# Nanobody mutations against V-type ATP synthase subunit F

The target is V-type ATP synthase subunit F from Chloroflexota.

Target sequence: MLKDDTTMRMYVIGNEDAVLGFSLVGVDGRAVRNASDLSATLDACLNDETVGLLLITADVSPWARERIDELKVTSTSPLVVEIPGENTGTRYDSLTDFVQRAMGIQLGGE

Starting nanobody, numbered sequentially along the chain: QVQLVESGGGMVQPGGSLRLSCAASGFTIRRSIMSWVRRAPGKGPEWVSTIIVRVGFISYAESVEGRFTISRDNAKNTLYLQMNSLKPEDTALYYCAKLSNGDLVSGKFYWGQGTQVTVSS

Here is the predicted structure of the unmutated complex.
């Protein structure tokens, strides 16, 4: 029942600035300050059937490196994606702006 | 093994339309981040559009917004790009791309072979 074609939501785990920045473009999230916070928040998100895309900022992901590396490869609901954390806390005008910047880095690094 | 096969390219006059297809195997489009990217002669790659089906996200580069529409058929595991009001500037080799793992920091994309779109009189 969780879905048939029901759109799921995005959720971000990261530093406070990243979470705030994403909240301004409509993405819920939780700021974490240590490995214990991150572990508990990951557990909550993985048990939340409404979360379809889980974004984790690269400055916090090392606190659960092995677990997050596994999730990035194996998890399909939610899809787990690691994103830039520090110095990318510039305010995004939109999620399109975020995607365009991320794609620009990947395409330029060819 | 991830495989992407683009098709539907061709020659068309300015103002015309084409629909590109990308047949995907080895993964499901429904649970992936998918993009269209194009490479014009003598230029580097240019992002065109992204879809994240799971969360209902669709976005376009400014240069194509209002003219191009990204879509998919989950049952056929196929991604589409409907291109309307084509301009000579749209001439390029068009690629379908899938994020190779969950890493937008240093991640790589899987690419197809591309399909050529040529817009000229």
């Amino acid at each position: 029942m969780l879905k048939d074609d029901t759109t799921m939501r995005m959720y971000v785990i990261g530093n406070e600035d990243a979470v705030l920045g994403f909240s301004l473009v409509g993405v819920d999230g939780r700021a974490v300050r240590n490995a214990s916070d991150l572990s508990a928040t990951l557990d909550a998100c993985l048990n939340d059937e409404t979360v379809g895309l889980l974004l984790i900022t690269a400055d916090v992901s090392p606190w659960a490196r092995e677990r997050i590396d596994e999730l990035k490869v194996t998890s399909t609901s939610p899809l787990v994606v690691e994103i830039p954390g520090e110095n990318t806390g510039t305010r995004y005008d939109s999620l399109t702006d975020f995607v365009q910047r991320a794609m620009g880095i990947q395409l330029g690094g060819e | 093994q991830v495989q992407l096969v683009e098709s539907g390219g061709g020659m068309v006059q300015p103002g015309g339309s084409l629909r590109l297809s990308c047949a995907a195997s080895g993964f499901t489009i429904r649970r992936s981040i998918m993009s269209w990217v194009r490479r014009a002669p003598g230029k580097g790659p240019e992002w065109v559009s992204t879809i994240i089906v799971r969360v209902g996200f669709i976005s376009y580069a400014e240069s194509v917004e209002g003219r191009f529409t990204i879509s998919r058929d989950n049952a056929k595991n196929t991604l589409y790009l409907q291109m309307n009001s084509l301009k000579p500037e749209d001439t390029a080799l068009y690629y379908c791309a899938k994020l190779s793992n969950g890493d937008l920091v240093s991640g790589k994309f899987y690419w197809g072979q591309g399909t050529q779109v040529t817009v000229s009189s």

Every structure and binding outcome here is computed rather than measured.

## Design 1: R31S+S32H+R54G+F109L

In the binder's CDR1, R31 hydrogen-bonds to the backbone of target T76 and S32 grazes target L79. R54 in CDR2 pairs backbones with target M8, rests against target M8 and G52, and hydrogen-bonds to target S77. F109 in CDR3 lies against target M103 and Q106. Does this variant bind more tightly than the start?

Result: No, it is predicted to bind far less tightly. No reliable pose emerges, and the blame cannot be assigned to one mutation.

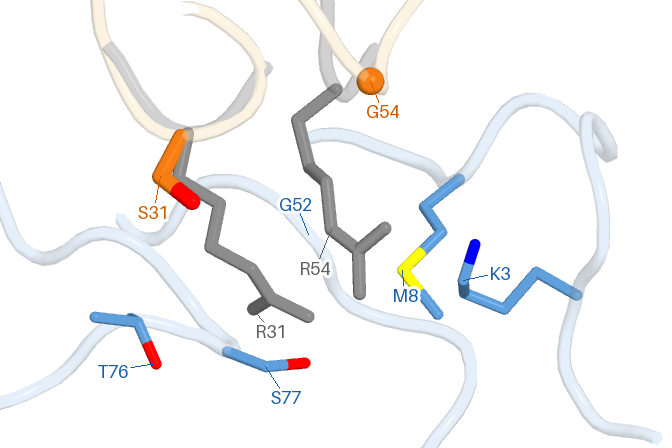
R54G and R31S overlaid on the earlier pose near target M8, G52 and T76, with old side chains gray, new ones orange and target residues blue. The close-ups each come from a single predicted structure, whose polar contacts are dashed; only those that persist from model to model count as bonds in the text.

## Design 2: G102L

G102 in CDR3 forms backbone hydrogen bonds with target K72 and E82. Is G102L likely to reinforce the interaction?

Result: No, it is likely to undermine it severely. The binder has no dependable placement, perhaps because a bulky, branched side chain cannot fit where the backbones meet.

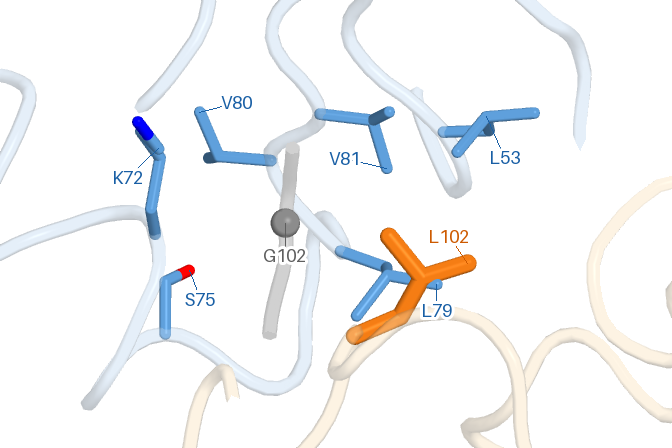
G102L overlaid on the earlier pose near target K72, V80 and V81.

## Design 3: I52T+F57M+L104F

In CDR2, I52 touches target L53, and F57 touches target M10, L95 and V99. L104 in CDR3 nestles among target V81, I83 and F98, while its backbone bonds to target E82 and Q106. Would you expect these mutations to help engagement?

Result: No, they should hinder it greatly. The pose becomes uncertain, possibly because several hydrophobic contacts are reshaped at once.

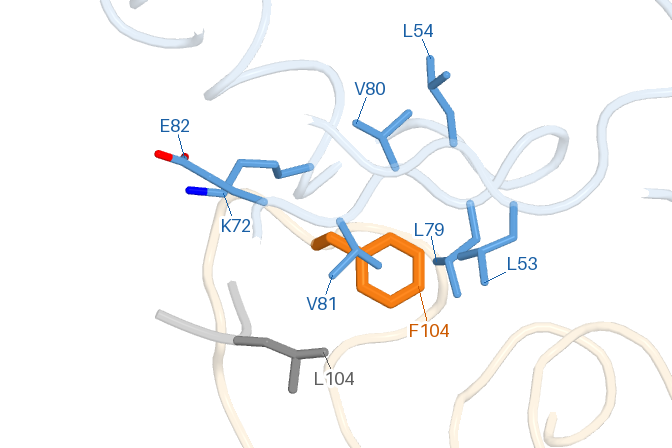
L104F overlaid on the earlier pose near target V81 and E82.

## Design 4: T50Y+R54T+L104M

T50 in CDR2 touches target V99, binder R54 pairs with target M8, and binder L104 sits against target V81, I83 and F98. Would these mutations be worth keeping?

Result: No, predicted binding declines sharply, with no convincing pose. Crowding by tyrosine or a poorer fit by methionine could be responsible.

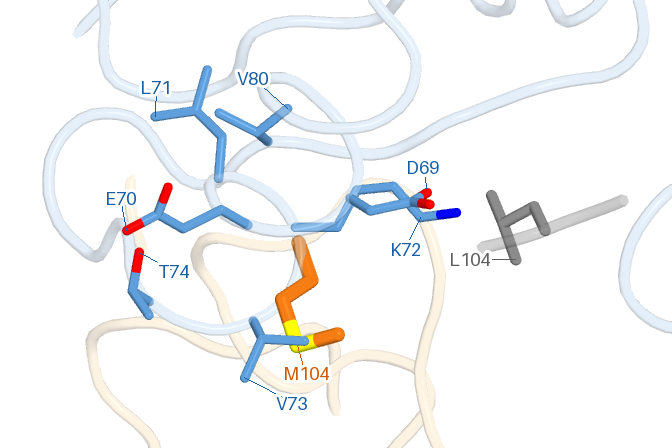
L104M overlaid on the earlier pose near target K72 and V80.

## Design 5: I33V+G102H+L104I

I33 in CDR1 brushes target L79 and V81, while binder G102 and L104 both bond to the backbone of target E82. Does binding survive these mutations intact?

Result: No, it is predicted to weaken greatly. No clear pose forms; histidine's bulk or isoleucine's branching may disturb the backbone pairing.

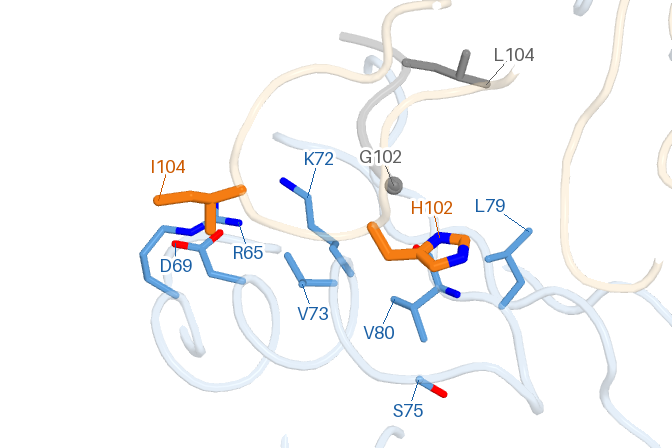
L104I and G102H overlaid on the earlier pose near target K72 and V80.

## Design 6: R30S+S100E+G102N+D103N

R30 in CDR1 grazes target D4. In CDR3, S100 has no steady partner, G102 bonds to target K72 and E82, and D103 forms a salt bridge with target K72. Are these mutations deleterious?

Result: No, they are predicted to be roughly neutral. Binder N102 keeps hydrogen bonds to both partners and touches target V81, while binder N103 only skims the surface and S30 and E100 make no lasting contact. The salt bridge appears dispensable here. The start remains the running best.

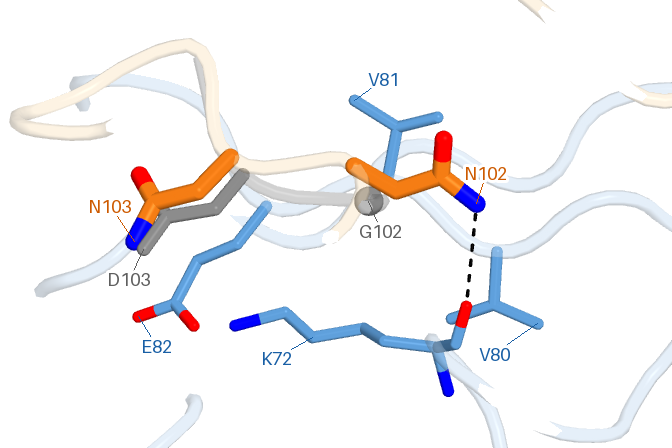
G102N and D103N beside target K72, V81 and E82.

## Design 7: G56N+G102Q+S106N

G56 in CDR2 brushes target T7. In CDR3, G102 pairs with the target backbone and S106 grazes target Q106. Does this variant bind more tightly than the running best?

Result: No, predicted binding is far weaker, and the pose is unresolved. Glutamine may be too long for binder position 102, though its effect is not isolated.

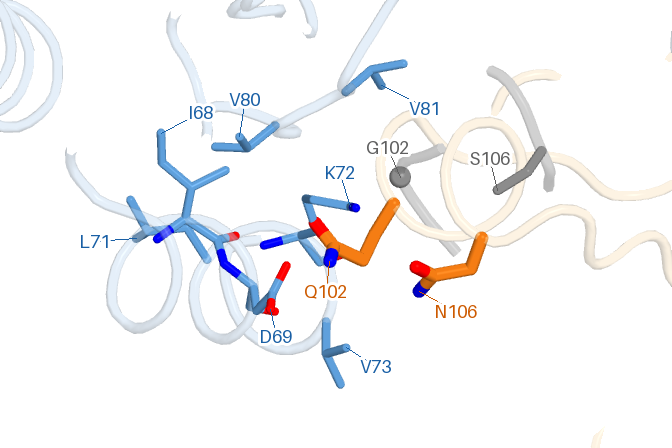
G102Q and S106N overlaid on the earlier pose near target K72 and V81.

## Design 8: R54T

Binder R54 contacts target M8, G52 and S77. Is R54T alone likely to reinforce the interaction?

Result: No, it likely leaves it about as is. Threonine keeps the backbone bond to target M8 but gives up arginine's other contacts, and binder G102 loses its bond to target K72. The arginine side chain seems unnecessary, which points to T50Y or L104M in design 4.

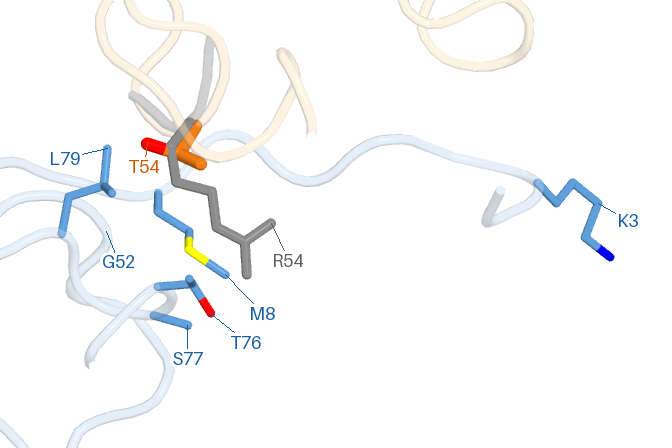
R54T beside target M8, G52 and S77.

## Design 9: G56T

Binder G56 makes only glancing contact with T7 in a target loop. Would you expect G56T to help engagement?

Result: No, predicted engagement seems unaffected. Threonine gains a hydrogen bond to target T7, perhaps offset by the loss of the bond between binder G102 and target K72. The mutation is not kept.

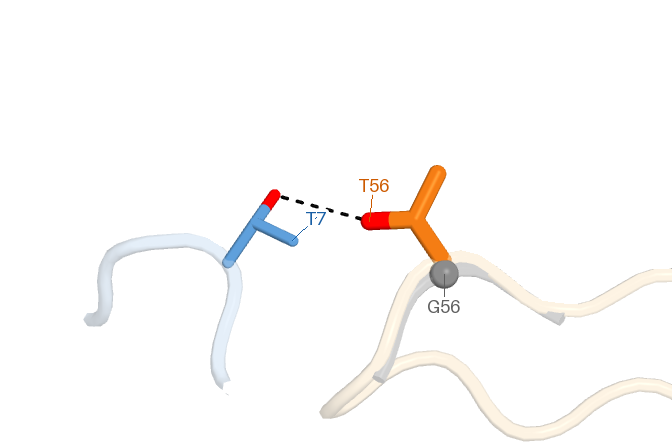
G56T beside target T7.

## Design 10: S35R+S59G+D103N+F109M

S35 in CDR1 grazes target M103, and S59 in CDR2 touches target T96. Binder D103 pairs with target K72, and binder F109 covers target M103 and Q106. Would these mutations be worth adopting?

Result: No, computed binding falls steeply, leaving no trustworthy pose. D103N is tolerated in design 6, so the others look likelier causes, such as a large, charged arginine near hydrophobic target M103.

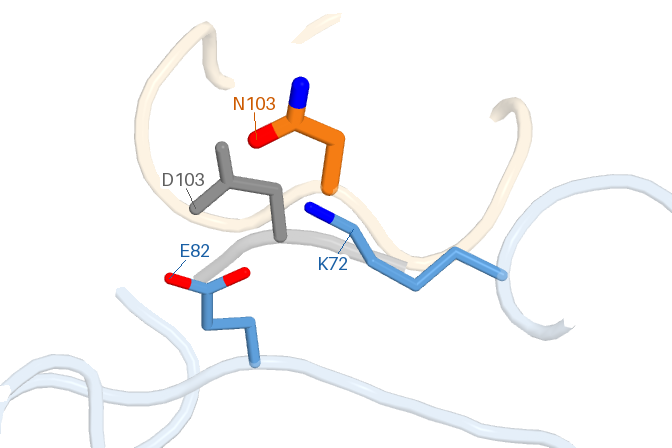
D103N with target K72 and E82.

## Design 11: R54I

Binder R54 lies against target loop residues M8 and G52, bonding to the former's backbone and to target S77. Does binding survive R54I intact?

Result: Yes, and it is predicted to improve. Isoleucine loses the bond to target S77 but keeps both the backbone bond and the packing that threonine lacks. A compact hydrophobic side chain seems to suit this spot. This becomes the running best.

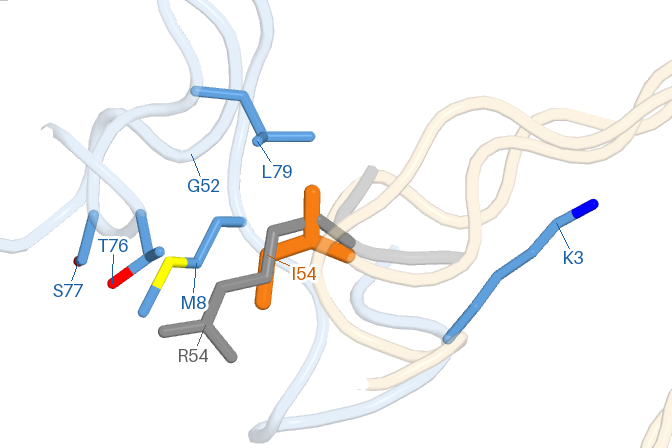
R54I beside target M8, G52 and S77.

## Design 12: S32R+G56I+G107E

Binder S32, G56 and G107, one in each CDR, lightly touch target L79, T7 and Q106 respectively. Are these mutations deleterious?

Result: Yes, they are predicted to be highly deleterious. Binder R32 makes little contact, I56 meets target T7, and E107 meets target I105 and Q106. However, binder L104 loses target I83, which may matter more than those gains.

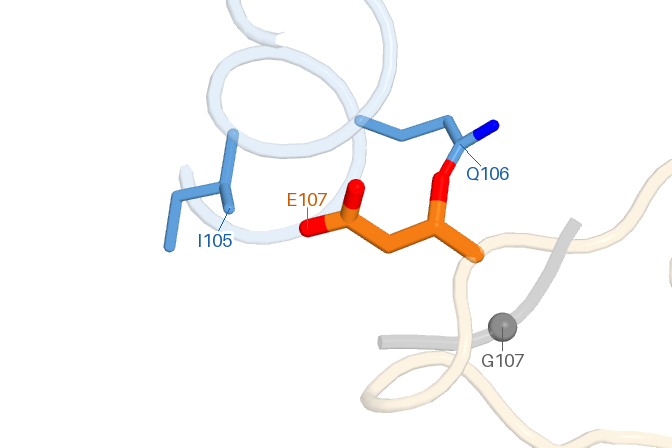
G107E beside target I105 and Q106.

## Design 13: D103E

Binder D103 rests against target K72 and forms a salt bridge with it. Does the D103E variant bind more tightly than the running best?

Result: No, it is modelled as binding far less tightly. Glutamate still touches target K72, but the salt bridge goes and the pose shifts. Binder R31 loses its bond to target T76, and binder L104 loses target E82 and I83. Since similarly sized asparagine can replace aspartate, the extra length is the likely problem.

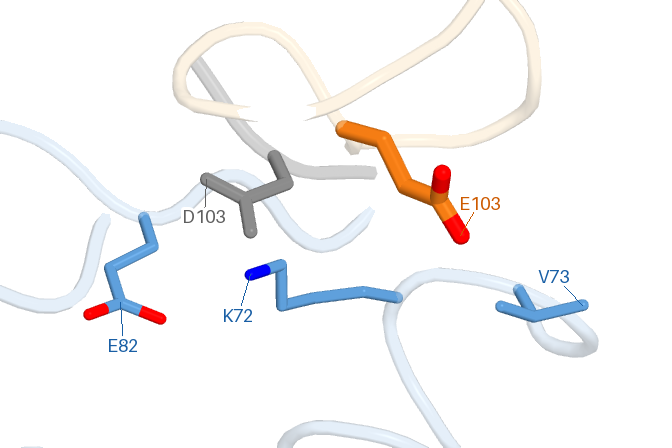
D103E beside target K72, V73 and E82.

## Design 14: I33M+S35D+F57Y

Binder I33 brushes target L79 and V81, S35 brushes target M103, and F57 lies against target L95 and V99. Are these mutations likely to reinforce the interaction?

Result: Yes, it is likely reinforced. Binder M33 reaches target V99, D35 presses against target M103, and Y57 keeps target L95 while hydrogen-bonding to target T96. Binder T50 and S59 lose their packing, but the new helix contacts may outweigh that. All three mutations enter the running best and share the credit.

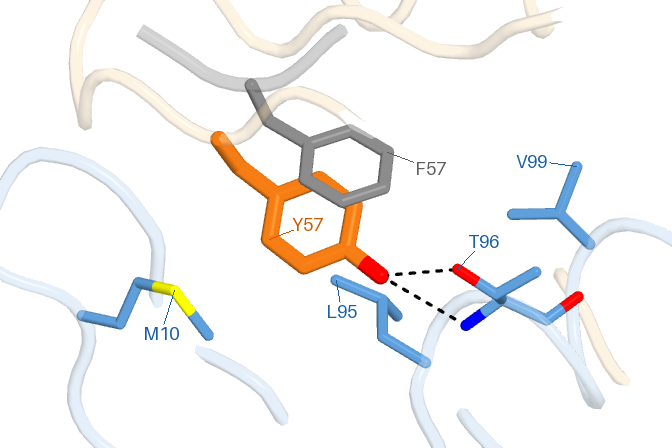
F57Y beside target L95, T96 and V99.

## Design 15: D35S+Y57W+G102N

Binder D35 touches target M103, Y57 engages target L95 and T96, and G102 bonds to target K72 and E82. Would you expect these mutations to help engagement?

Result: No, they should hinder it badly. With no settled pose, contacts cannot explain why, but the tolerance of G102N in design 6 may depend on context.

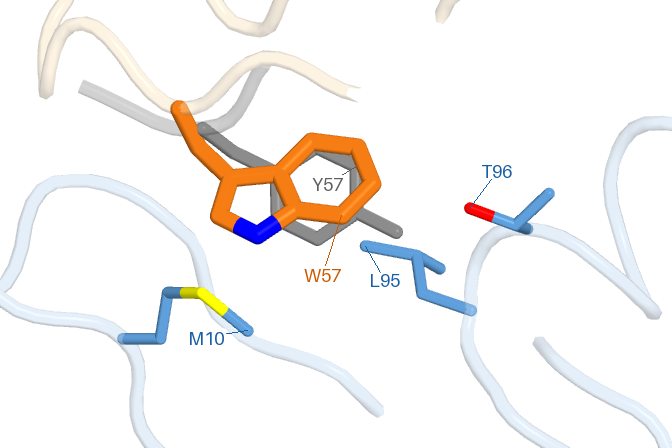
Y57W overlaid on the earlier pose near target M10, L95 and T96.

## Design 16: S32R+Y57R+G107Y

Binder S32 grazes target L79, Y57 holds target L95 and T96, and G107 skims target A102 and Q106. Would these mutations be worth keeping?

Result: No, predicted binding declines greatly, and the placement is uncertain. Arginine may suit the largely hydrophobic patch around binder position 57 poorly. S32R, shared with design 12, is also suspect.

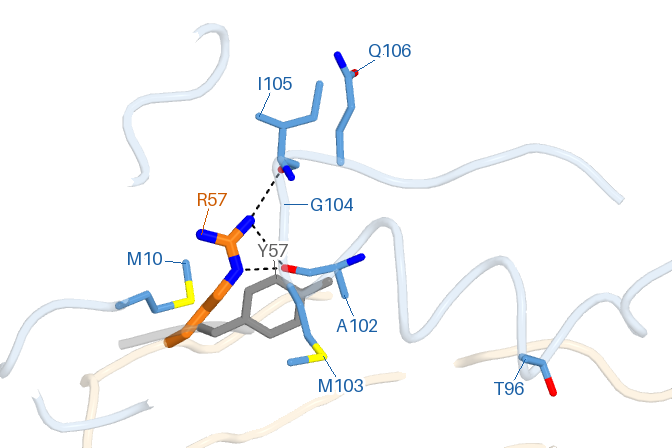
Y57R with target M10, T96 and M103.

## Design 17: D35S+I54K+Y57F

Binder D35 contacts target M103, I54 contacts target M8 and G52, and Y57 hydrogen-bonds to target T96. Does binding survive these mutations intact?

Result: No, it is expected to weaken sharply. Binder S35 hardly reaches target M103, K54 loses target G52, and F57 exchanges its hydrogen bonds for contact with target M10 and V99. Binder R31 and M33 also lose contacts, so several losses may add up.

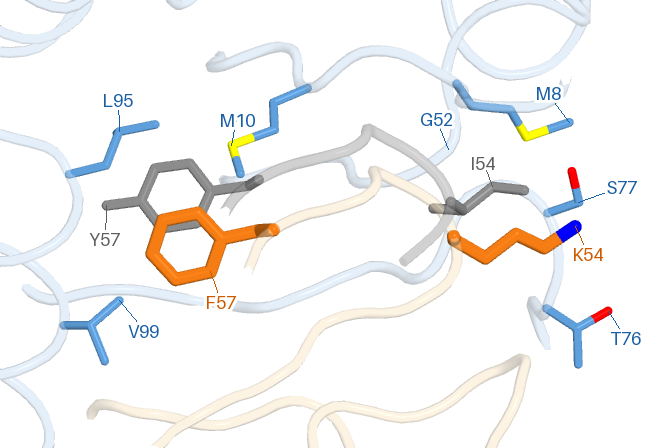
I54K and Y57F beside target M8, G52, L95 and V99.

## Design 18: D35S+Y57W+S100K+F109H

Binder D35 touches target M103, Y57 engages target L95 and T96, and binder S100 has no stable contact. Binder F109 lies across target A102, M103 and Q106. Are these mutations deleterious?

Result: No, they are predicted to be advantageous, making this the running best. Binder W57 spans target M10, L95, T96 and V99, and H109 keeps target M103, which binder S35 only brushes. Binder K100 has no steady partner, and D103 loses its salt bridge. The broad tryptophan ring plausibly helps, yet design 15 also carries D35S+Y57W. G102N may do the harm there, or S100K or F109H may help here.

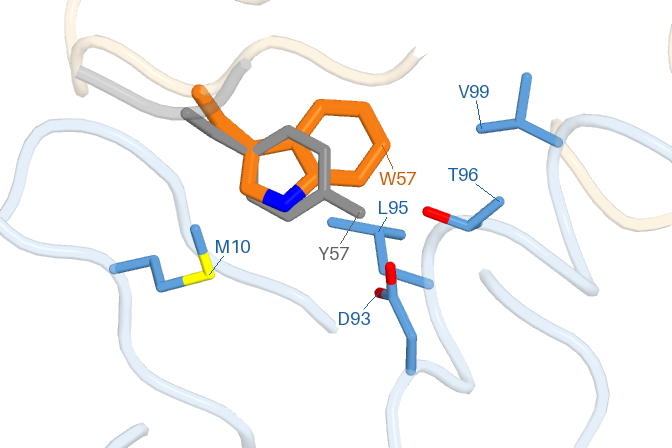
Y57W beside target M10, L95, T96 and V99.

## Design 19: S106M

S106 in CDR3 lightly touches target I105 and Q106. Does the S106M variant bind more tightly than the running best?

Result: No, it is predicted to bind far less tightly. Methionine finds no steady contact, while binder V55, L99 and L104 lose their packing against target M8, V81 and I83 respectively. The small serine may help maintain the loop's shape.

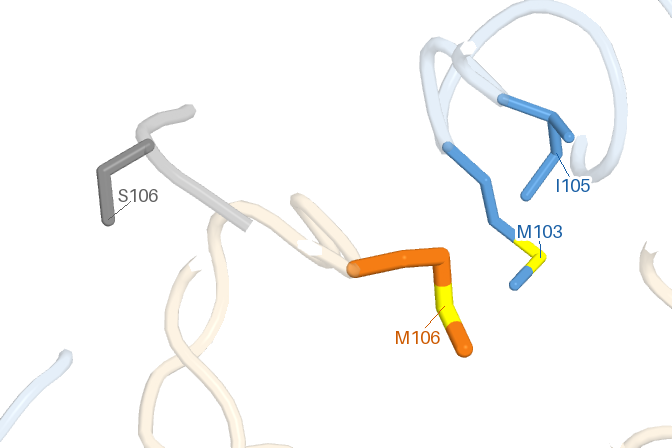
S106M near target M103 and I105, with the old binder overlaid on the new pose.

## The overall best: I33M+R54I+F57W+S100K+F109H

Design 18 ranks highest, with predicted binding far better than that of the start.

Its sequence: QVQLVESGGGMVQPGGSLRLSCAASGFTIRRSMMSWVRRAPGKGPEWVSTIIVIVGWISYAESVEGRFTISRDNAKNTLYLQMNSLKPEDTALYYCAKLKNGDLVSGKHYWGQGTQVTVSS

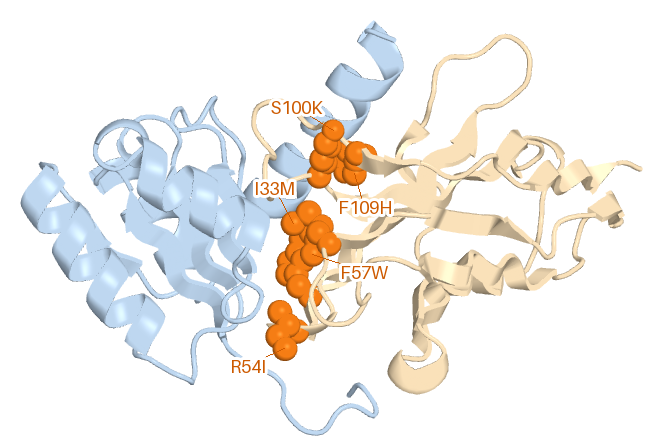
The final complex, with the target pale blue, the binder pale orange and side chains that differ from the start as orange spheres.

## What this target wants from a binder

The predictions favor a CDR3 that pairs backbones with target E82 through binder G102 and L104, with the leucine against target V81 and I83. Glycine is safest at 102, where asparagine is tolerated in only one setting. Short side chains look best at binder 103 and 106, and the salt bridge to target K72 appears optional.

In CDR2, they favor hydrophobic packing: isoleucine at 54 against target M8 and G52, valine beside it at 55, and an aromatic at 57 against the helix around target L95. Tyrosine and tryptophan both appear there in improved designs, though only alongside other mutations. Binder H109 and framework residues V37, P45, W47 and W111 cover the target's helical surface from T96 to L107.

The predictions argue against bulk at binder 102, glutamate at 103 and methionine at 106. Every combination that replaces binder L104 or enlarges binder S32 also fares poorly. New contacts at the edge seem a poor trade for any loosening of CDR3 from the target strand.